# A nanobody interface with 7-cyano-7-deazaguanine synthase

The starting design was a 124-residue nanobody set against a largely helical surface of 7-cyano-7-deazaguanine synthase from Legionella pneumophila subsp. pneumophila. All complexes were modeled, and the binding outcomes drawn from them are predictions, not measurements.

Target sequence: MKKAVVLLSGGLDSTTCLALAKSQGFACYALSFSYGQRHSAELCAATRIAKHMGAADHKIVTLDIALFGGSALTDASIEVPEFKESPEIPVTYVPARNTIFLAMALGYAESIGARDIFIGASSVDYSHYPDCRPEFIESFQSLANLATKAGIEGDRFTINAPLQYLSKVQTIQLGTELGVDYGLTVSCYQANEAGEACGQCDSCTFRKRGFKSAGVDDPTRYQKCVHI

Starting nanobody: EVQLLESGGGEVQPGGSLRLSCAASGFTFSSYIMSWYRQAPGKQREWVSTILTSGVTLYAESVKGRFTISRDNAKNTLYLQMSSLRAEDTAVYYCATIKAAKGGKYPLDLELYWGQGTLVTVKP

This is the structural model for those sequences.
């Protein structure tokens, strides 16, 4: 059985990505990061999801990238905004996050003999995040194959972003057909300690729209003062 | 009984095109995810493409942009349109359907059912 590394945040997209990798016949090695998230509910969700879905292993790596600042998700002095339609890169962008995560995933993949890495990046609903774009994924794959012994020797790495061109609705349709329990996932940038969603951030907005449009009852637990 | 019968394989020059077909019977075709897999000589079987009941399509990176999966639910037929074929595409191609495993320990303990395959050979 071929091995794959799957980046697993505990959110909707990364969980769907894990399900898809399993459906393709991979033994899935889940990789999660603790990097100064305002809240540990996502990592707790990632642990439950990895166990529930039968990942072959689950590794959590601690990274001190919150010291970089400049993101509403890592810097408490920056307020997480309510959702808005905008061409600007949002304040919720964490500098070079996916680059750092993929670099760690690459080292892990090479060490365990995996050549496939799965990331739940999507450019459809998150087109303003530079590290979710197809050009980024393609460039990182080229780098991976130049920067590793395995890649230079022709045993090439593939960076899989299977949700890249899917809307949230399509992502939910995929996961539902694969049997994913989205009630286990936490996607909110401002989830409380119990994992309850704020209902107002970009991630909550895309998630709500996705369930509604897919005709799937929204399994998300919301904080009590949220209007739906 | 689930039956999947692939056809349309053959020999082709590099850069050429082929269309594979898979006739399905013994189950409600329109209600199931359908996939293509391939196995080159001496290699493990690898996933090629999947089409959902919703019509969403997914592709392995090695074939993206060159292969197109489609389904015709009225004819219970799955298709794979292959173009820009390369020597590394030489393999036996299998049509597959995915079902939840009976008695599985995890929600994603899935079983694959596939046919006998059709050989695609891309000449040097």
């Amino acid at each position: 059985m071929k091995k794959a590394v799957v980046l697993l945040s505990g959110g909707l997209d990364s969980t769907t990505c894990l399900a898809l990798a399993k459906s393709q016949g991979f033994a899935c090695y889940a990789l999660s990061f603790s990097y100064g998230q305002r809240h540990s509910a996502e990592l707790c969700a990632a642990t439950r999801i990895a166990k529930h879905m039968g990942a072959a292993d689950h590794k959590i790596v601690t990274l001190d990238i919150a010291l970089f600042g400049g993101s509403a998700l890592t810097d408490a002095s920056i307020e997480v905004p309510e959702f808005k339609e905008s061409p600007e890169i949002p304040v919720t962008y964490v500098p070079a996050r996916n680059t750092i995560f993929l670099a760690m995933a690459l080292g892990y993949a090479e060490s365990i003999g995996a050549r496939d890495i799965f990331i739940g990046a999507s450019s459809v609903d998150y087109s303003h995040y530079p590290d979710c774009r197809p050009e980024f994924i393609e460039s990182f794959q080229s780098l991976a194959n130049l920067a590793t012994k395995a890649g230079i020797e022709g045993d090439r790495f593939t960076i899989n972003a299977p949700l890249q061109y899917l809307s949230k609705v399509q992502t939910i349709q995929l996961g539902t057909e694969l049997g994913v329990d989205y009630g286990l996932t936490v996607s909110c940038y401002q989830a409380n300690e119990a994992g309850e969603a704020c209902g107002q951030c970009d991630s909550c907005t895309f998630r709500k729209r996705g369930f509604k449009s897919a005709g799937v009852d929204d399994p998300t637990r919301y904080q009590k003062c949220v209007h739906i | 009984e689930v039956q999947l019968l692939e056809s349309g394989g053959g020999e082709v020059q590099p850069g050429g095109s082929l269309r594979l077909s898979c006739a399905a019977s013994g189950f409600t075709f329109s209600s199931y995810i359908m996939s293509w897999y391939r196995q080159a000589p001496g290699k493990q079987r690898e996933w090629v493409s999947t089409i959902l009941t919703s019509g969403v399509t997914l592709y392995a990176e090695s074939v993206k942009g060159r292969f197109t999966i489609s389904r015709d639910n009225a004819k219970n037929t799955l298709y794979l349109q292959m173009s820009s074929l390369r020597a590394e595409d030489t393999a036996v191609y299998y049509c597959a359907t995915i079902k939840a495993a009976k008695g599985g320990k995890y929600p994603l303990d899935l079983e694959l059912y596939w046919g006998q395959g059709t050989l695609v050979t891309v000449k040097p």

Numbering is sequential along each chain, not by an antibody scheme. The binder's CDR2 loop hydrogen-bonded to target Glu177 and laid nonpolar side chains against target Leu20, Leu166 and Leu174, while CDR1 touched target Glu177 and Leu178. The framework met target Lys2, Ser23 and Gln24, and CDR3 reached target His52 and Met53. Each step applied one or two swaps to the best design so far.

## CDR2 and CDR3 at the target leucines and Met53

Step 1 combined L52K and L108Q, and predicted binding was far weaker. Binder Leu52 had rested against target Leu174 and Glu177, and binder Leu108 against target Met53. The variant could not be placed reliably, possibly because polar side chains suited these largely nonpolar contacts poorly.

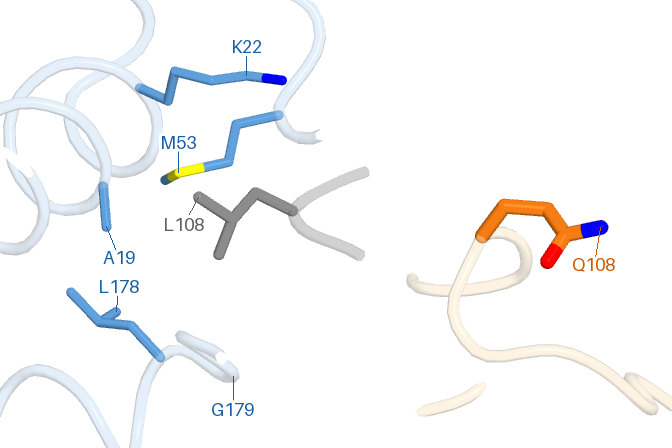
L108Q laid onto the earlier pose near target Met53 and Leu178, with the old side chain gray, the new one orange and target residues blue. Throughout, dashed lines are the polar contacts of just the one model drawn; the text follows the consensus of the predictions, so the two can differ.

In step 2, L52W with L110I gave a much poorer predicted binder, again without a dependable pose. Tryptophan may have been too large for the space beside target Leu174, or isoleucine may have disturbed the contact of binder Leu110 with target Ser23.

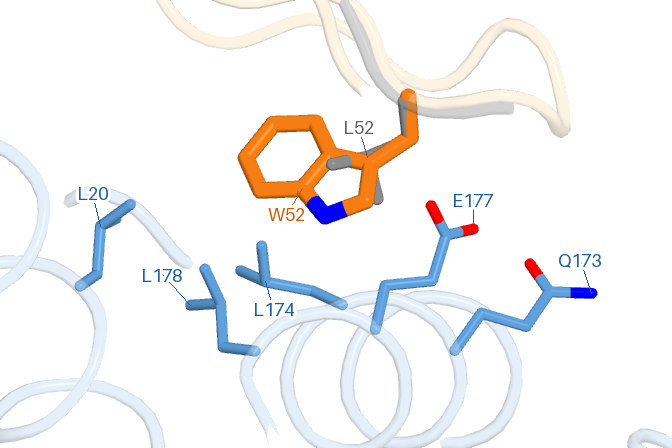
L52W overlaid on the earlier pose beside target Leu174, Glu177 and Leu178.

Step 3 introduced S54T and V56L, which together were computed to be favorable and were carried forward. Binder Thr54 kept the backbone hydrogen bond to target Glu177, and binder Leu56 lay against target Gln170 as valine had. Slightly larger side chains may have covered the surface better, but the unchanged contacts did not explain the gain.

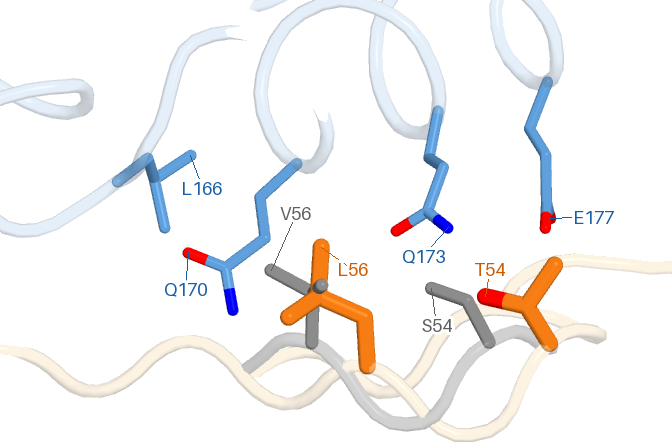
V56L and S54T with target Leu166, Gln170, Gln173 and Glu177.

Pairing L52K with P107T in step 4 was predicted to be severely damaging. No reliable complex emerged to show what became of the contact between binder Pro107 and target His52. Lysine at binder position 52, shared with step 1, was the likelier cause, even though target Glu177 offered an opposite charge nearby.

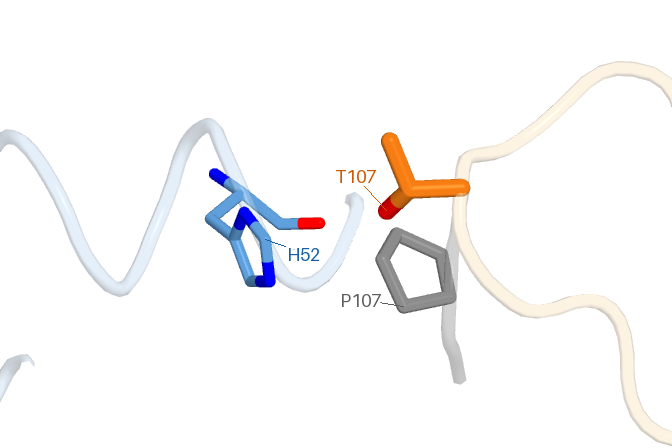
P107T superimposed on the earlier pose next to target His52.

## The loops around target Glu177 and Leu178

The variant of step 5, carrying I33K and L108W, greatly underperformed in silico and had no trustworthy placement. Binder Ile33 had touched target Glu177 and Leu178, while binder Leu108 had met target Ala19, Met53 and Gly179. Either a partly buried charge or the large indole ring could have been responsible.

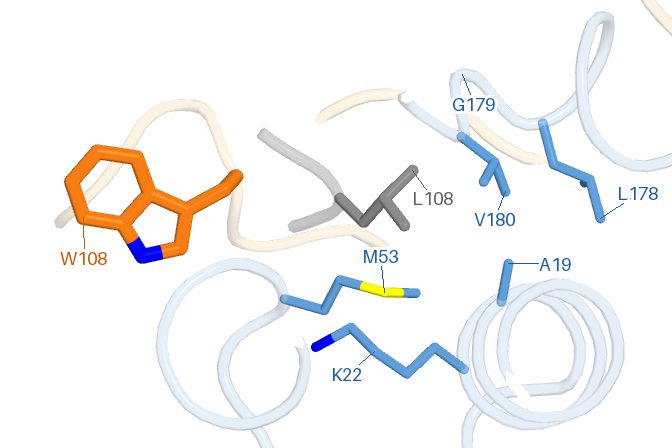
L108W on the earlier pose, among target Ala19, Lys22, Met53 and Gly179.

With T53H and I98H in step 6, predicted binding was much weaker. Binder His53 nevertheless kept threonine's hydrogen bonding to target Glu177, and binder His98 touched target Ser23 as isoleucine had. A potentially repulsive approach of binder Glu61 to target Glu138 even disappeared, so the contacts left the loss unexplained.

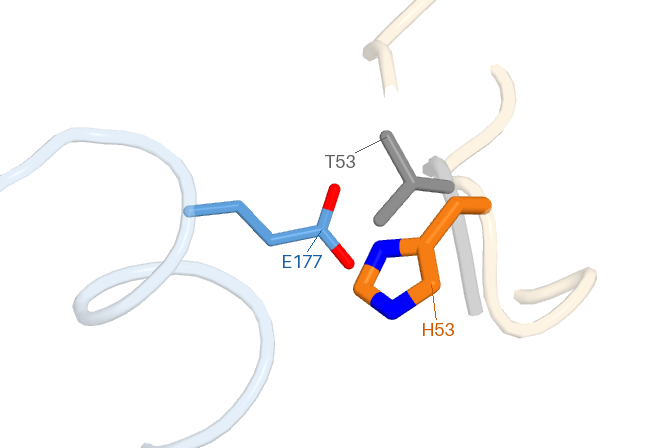
T53H beside target Glu177.

Step 7 brought in T54V and L112Q, giving a better predicted binder that became the best design so far. Binder Val54 retained the backbone hydrogen bond to target Glu177, which needs no side-chain hydroxyl, and added contact with target Gln173. Binder Gln112 traded leucine's contact with target Gln24 for a hydrogen bond to the backbone of target Ser23.

Elsewhere, binder Gln44 gained a hydrogen bond to the backbone of target Lys2, and binder Leu110 reached target Lys22, although binder Tyr106 left target Met53 and Gly54. Neither swap could be credited alone.

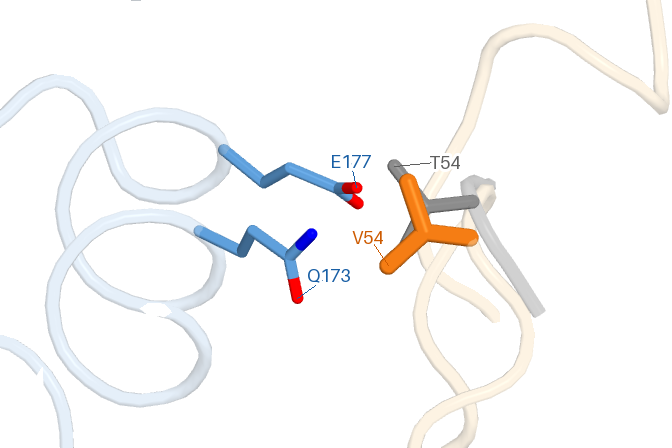
T54V with target Gln173 and Glu177.

A100M, made alone in step 8, was computed to be highly unfavorable. Binder Ala100 had only grazed target Leu178 and Gly179, and the methionine variant had no convincing pose. The light contact apparently did not signal room for a long side chain.

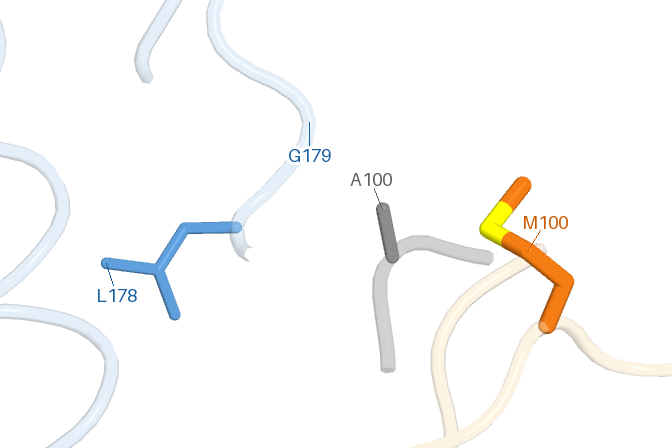
A100M laid onto the earlier pose near target Leu178 and Gly179.

Step 9 tested V54T with Y106F, and the pair underperformed in silico. Binder Thr54 only brushed target Gln173 and Glu177, this time without the backbone hydrogen bond, and binder Phe106 met target His52 more loosely than tyrosine had. Binder Leu58 also left target Leu166, and a new backbone hydrogen bond from binder Lys105 to target His52 seemingly did not compensate.

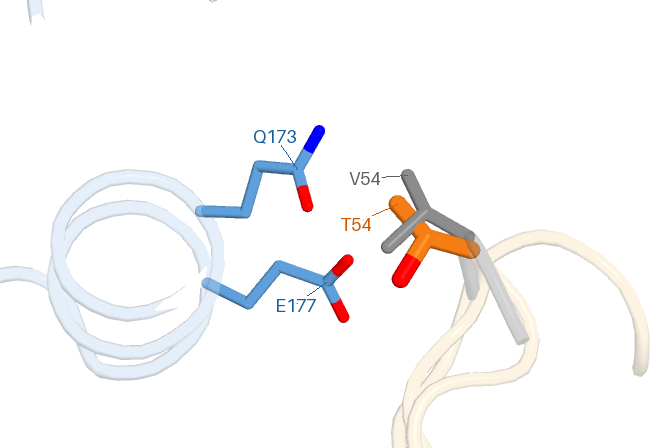
V54T alongside target Gln173 and Glu177.

In step 10, I33E and L52F produced a far poorer predicted binder whose placement was uncertain. Glutamate at binder position 33 would sit where isoleucine had touched target Glu177. Charge repulsion was thus a plausible cause, though not separable from the effect of the phenylalanine.

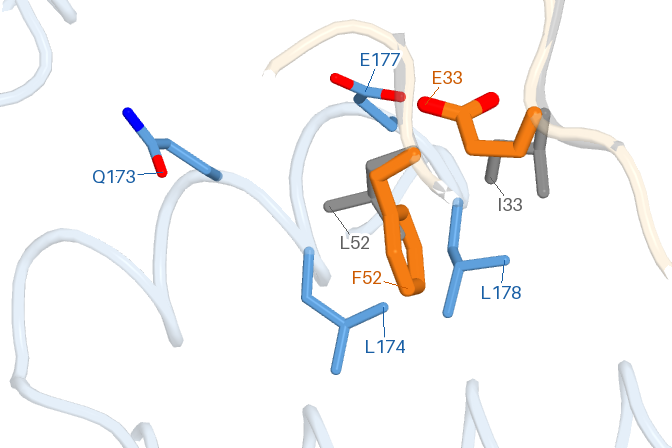
L52F and I33E on the earlier pose, with target Leu174, Glu177 and Leu178.

## CDR3 beside target Lys22 and Ser23

L52P and L108D, combined in step 11, were predicted to be very damaging and yielded no reliable pose. Binder Leu108 had made backbone hydrogen bonds to target Lys22 and His52 while leaning on target Met53 and Gly179. Aspartate would bring charge to that nonpolar contact, and proline might have distorted CDR2.

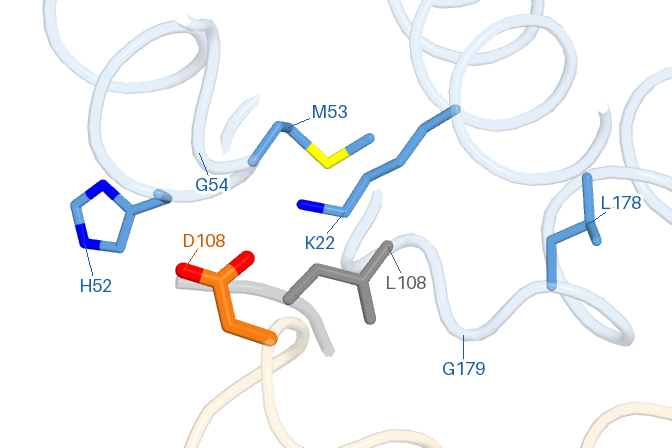
L108D overlaid on the earlier pose near target Lys22, His52 and Met53.

Step 12 made the single swap L110P, and predicted binding was far weaker. Leucine had fitted against target Lys22 and Ser23, whereas proline scarcely reached them, and the nanobody shifted. Proline's shorter reach and constrained backbone could both have contributed.

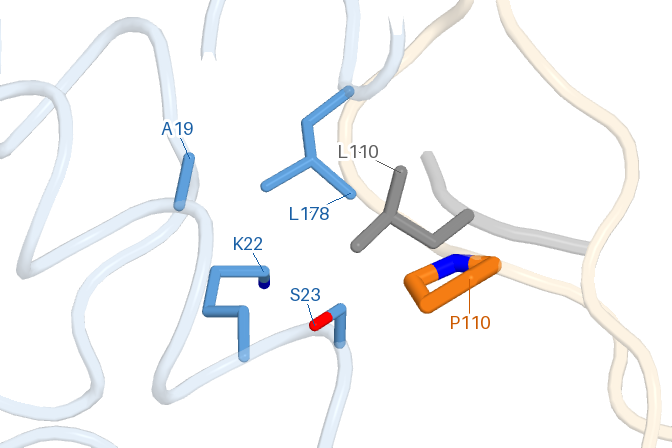
L110P with target Ala19, Lys22, Ser23 and Leu178.

Step 13 made the single swap I98R, which was predicted to be strongly advantageous and was retained. Arginine only skimmed target Ser23 and Leu178, where isoleucine had sat against that serine. The pose shifted, however: binder Ala100 now met target Glu177, and binder Ala101 formed a hydrogen bond with the same residue, backbone to backbone. The benefit therefore seemed indirect, and it came despite losses such as the contact of binder Ile33 with target Leu178.

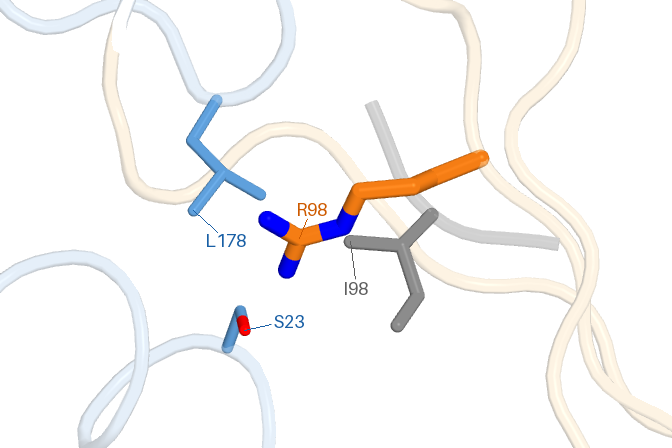
I98R near target Ser23 and Leu178.

## Target Glu177 and the neighboring nonpolar surface

The step 14 swaps, T53R and R98Y, were computed to be markedly unfavorable. Binder Arg53 replaced threonine's side-chain hydrogen bond to target Glu177 with a salt bridge, and binder Tyr98 settled more closely against target Ser23 and Leu178. Binder Ala100 and Ala101, though, lost their hold on target Glu177, which may have outweighed these attractive local contacts.

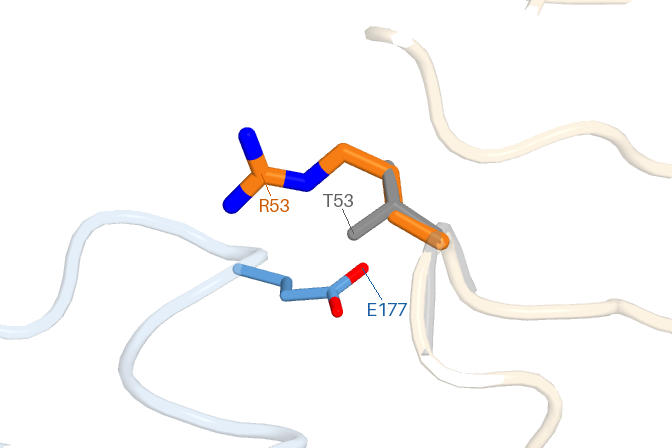
T53R next to target Glu177.

In step 15, L52F with L108Y was predicted to be tolerated, with about equal binding, and the best design so far stayed unchanged. Binder Phe52 kept leucine's contacts and added target Leu178. Binder Tyr108 stayed on target Met53, reached target Lys22 and hydrogen-bonded to the backbone of target Ala19. Both sites could apparently accommodate an aromatic ring in this background, which cast more suspicion on I33E in step 10.

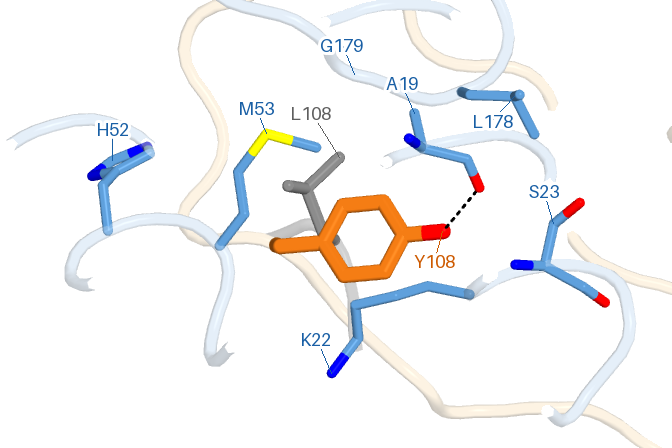
L108Y among target Ala19, Lys22 and Met53.

Step 16 joined L52K to L58D and gave a much poorer predicted binder, with no dependable placement. Binder Leu58 had covered target Leu20 and Leu174, so both swaps put charge against the same nonpolar patch, where shedding water would probably be costly.

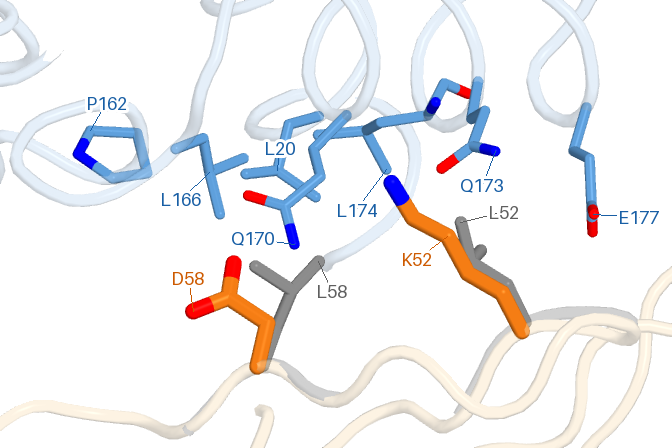
L58D and L52K on the earlier pose, facing target Leu20, Leu166, Leu174 and Glu177.

## The interface as a whole

The best design overall came from step 13. It differed from the start by S54V, V56L, I98R and L112Q, far outperformed it in silico, and had a confidently modeled interface.

Final nanobody: EVQLLESGGGEVQPGGSLRLSCAASGFTFSSYIMSWYRQAPGKQREWVSTILTVGLTLYAESVKGRFTISRDNAKNTLYLQMSSLRAEDTAVYYCATRKAAKGGKYPLDLEQYWGQGTLVTVKP

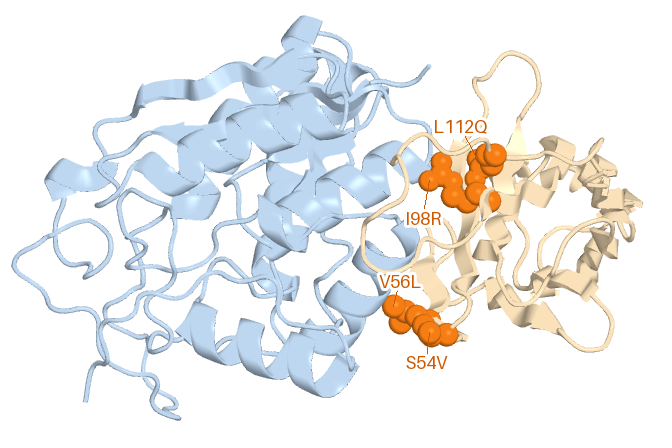
The whole final complex, with the target pale blue, the binder pale orange and side chains that differ from the start as orange spheres.

The predictions favored a binder that held target Glu177 from several sides, through Thr53 and the backbones of Val54 and Ala101, with Ile33 and a small Ala100 alongside. They favored nonpolar side chains at binder positions 52, 56 and 58 over the target leucines, and leucine or tyrosine at binder position 108 against target Met53. Binder Arg98 gave the only gain traceable to a single swap, apparently by reseating the loops, while Val54 and Gln112 were favored as a pair. In the framework, binder Tyr37 and Trp47 met target Gln24, and binder Glu46 formed a salt bridge with target Lys2, though these positions were never varied.

The predictions argued most directly against methionine at binder position 100 and proline at 110. On the evidence of paired swaps, they also disfavored charge at binder positions 33, 52, 58 and 108, tryptophan at 52 or 108, and histidine or arginine in place of Thr53.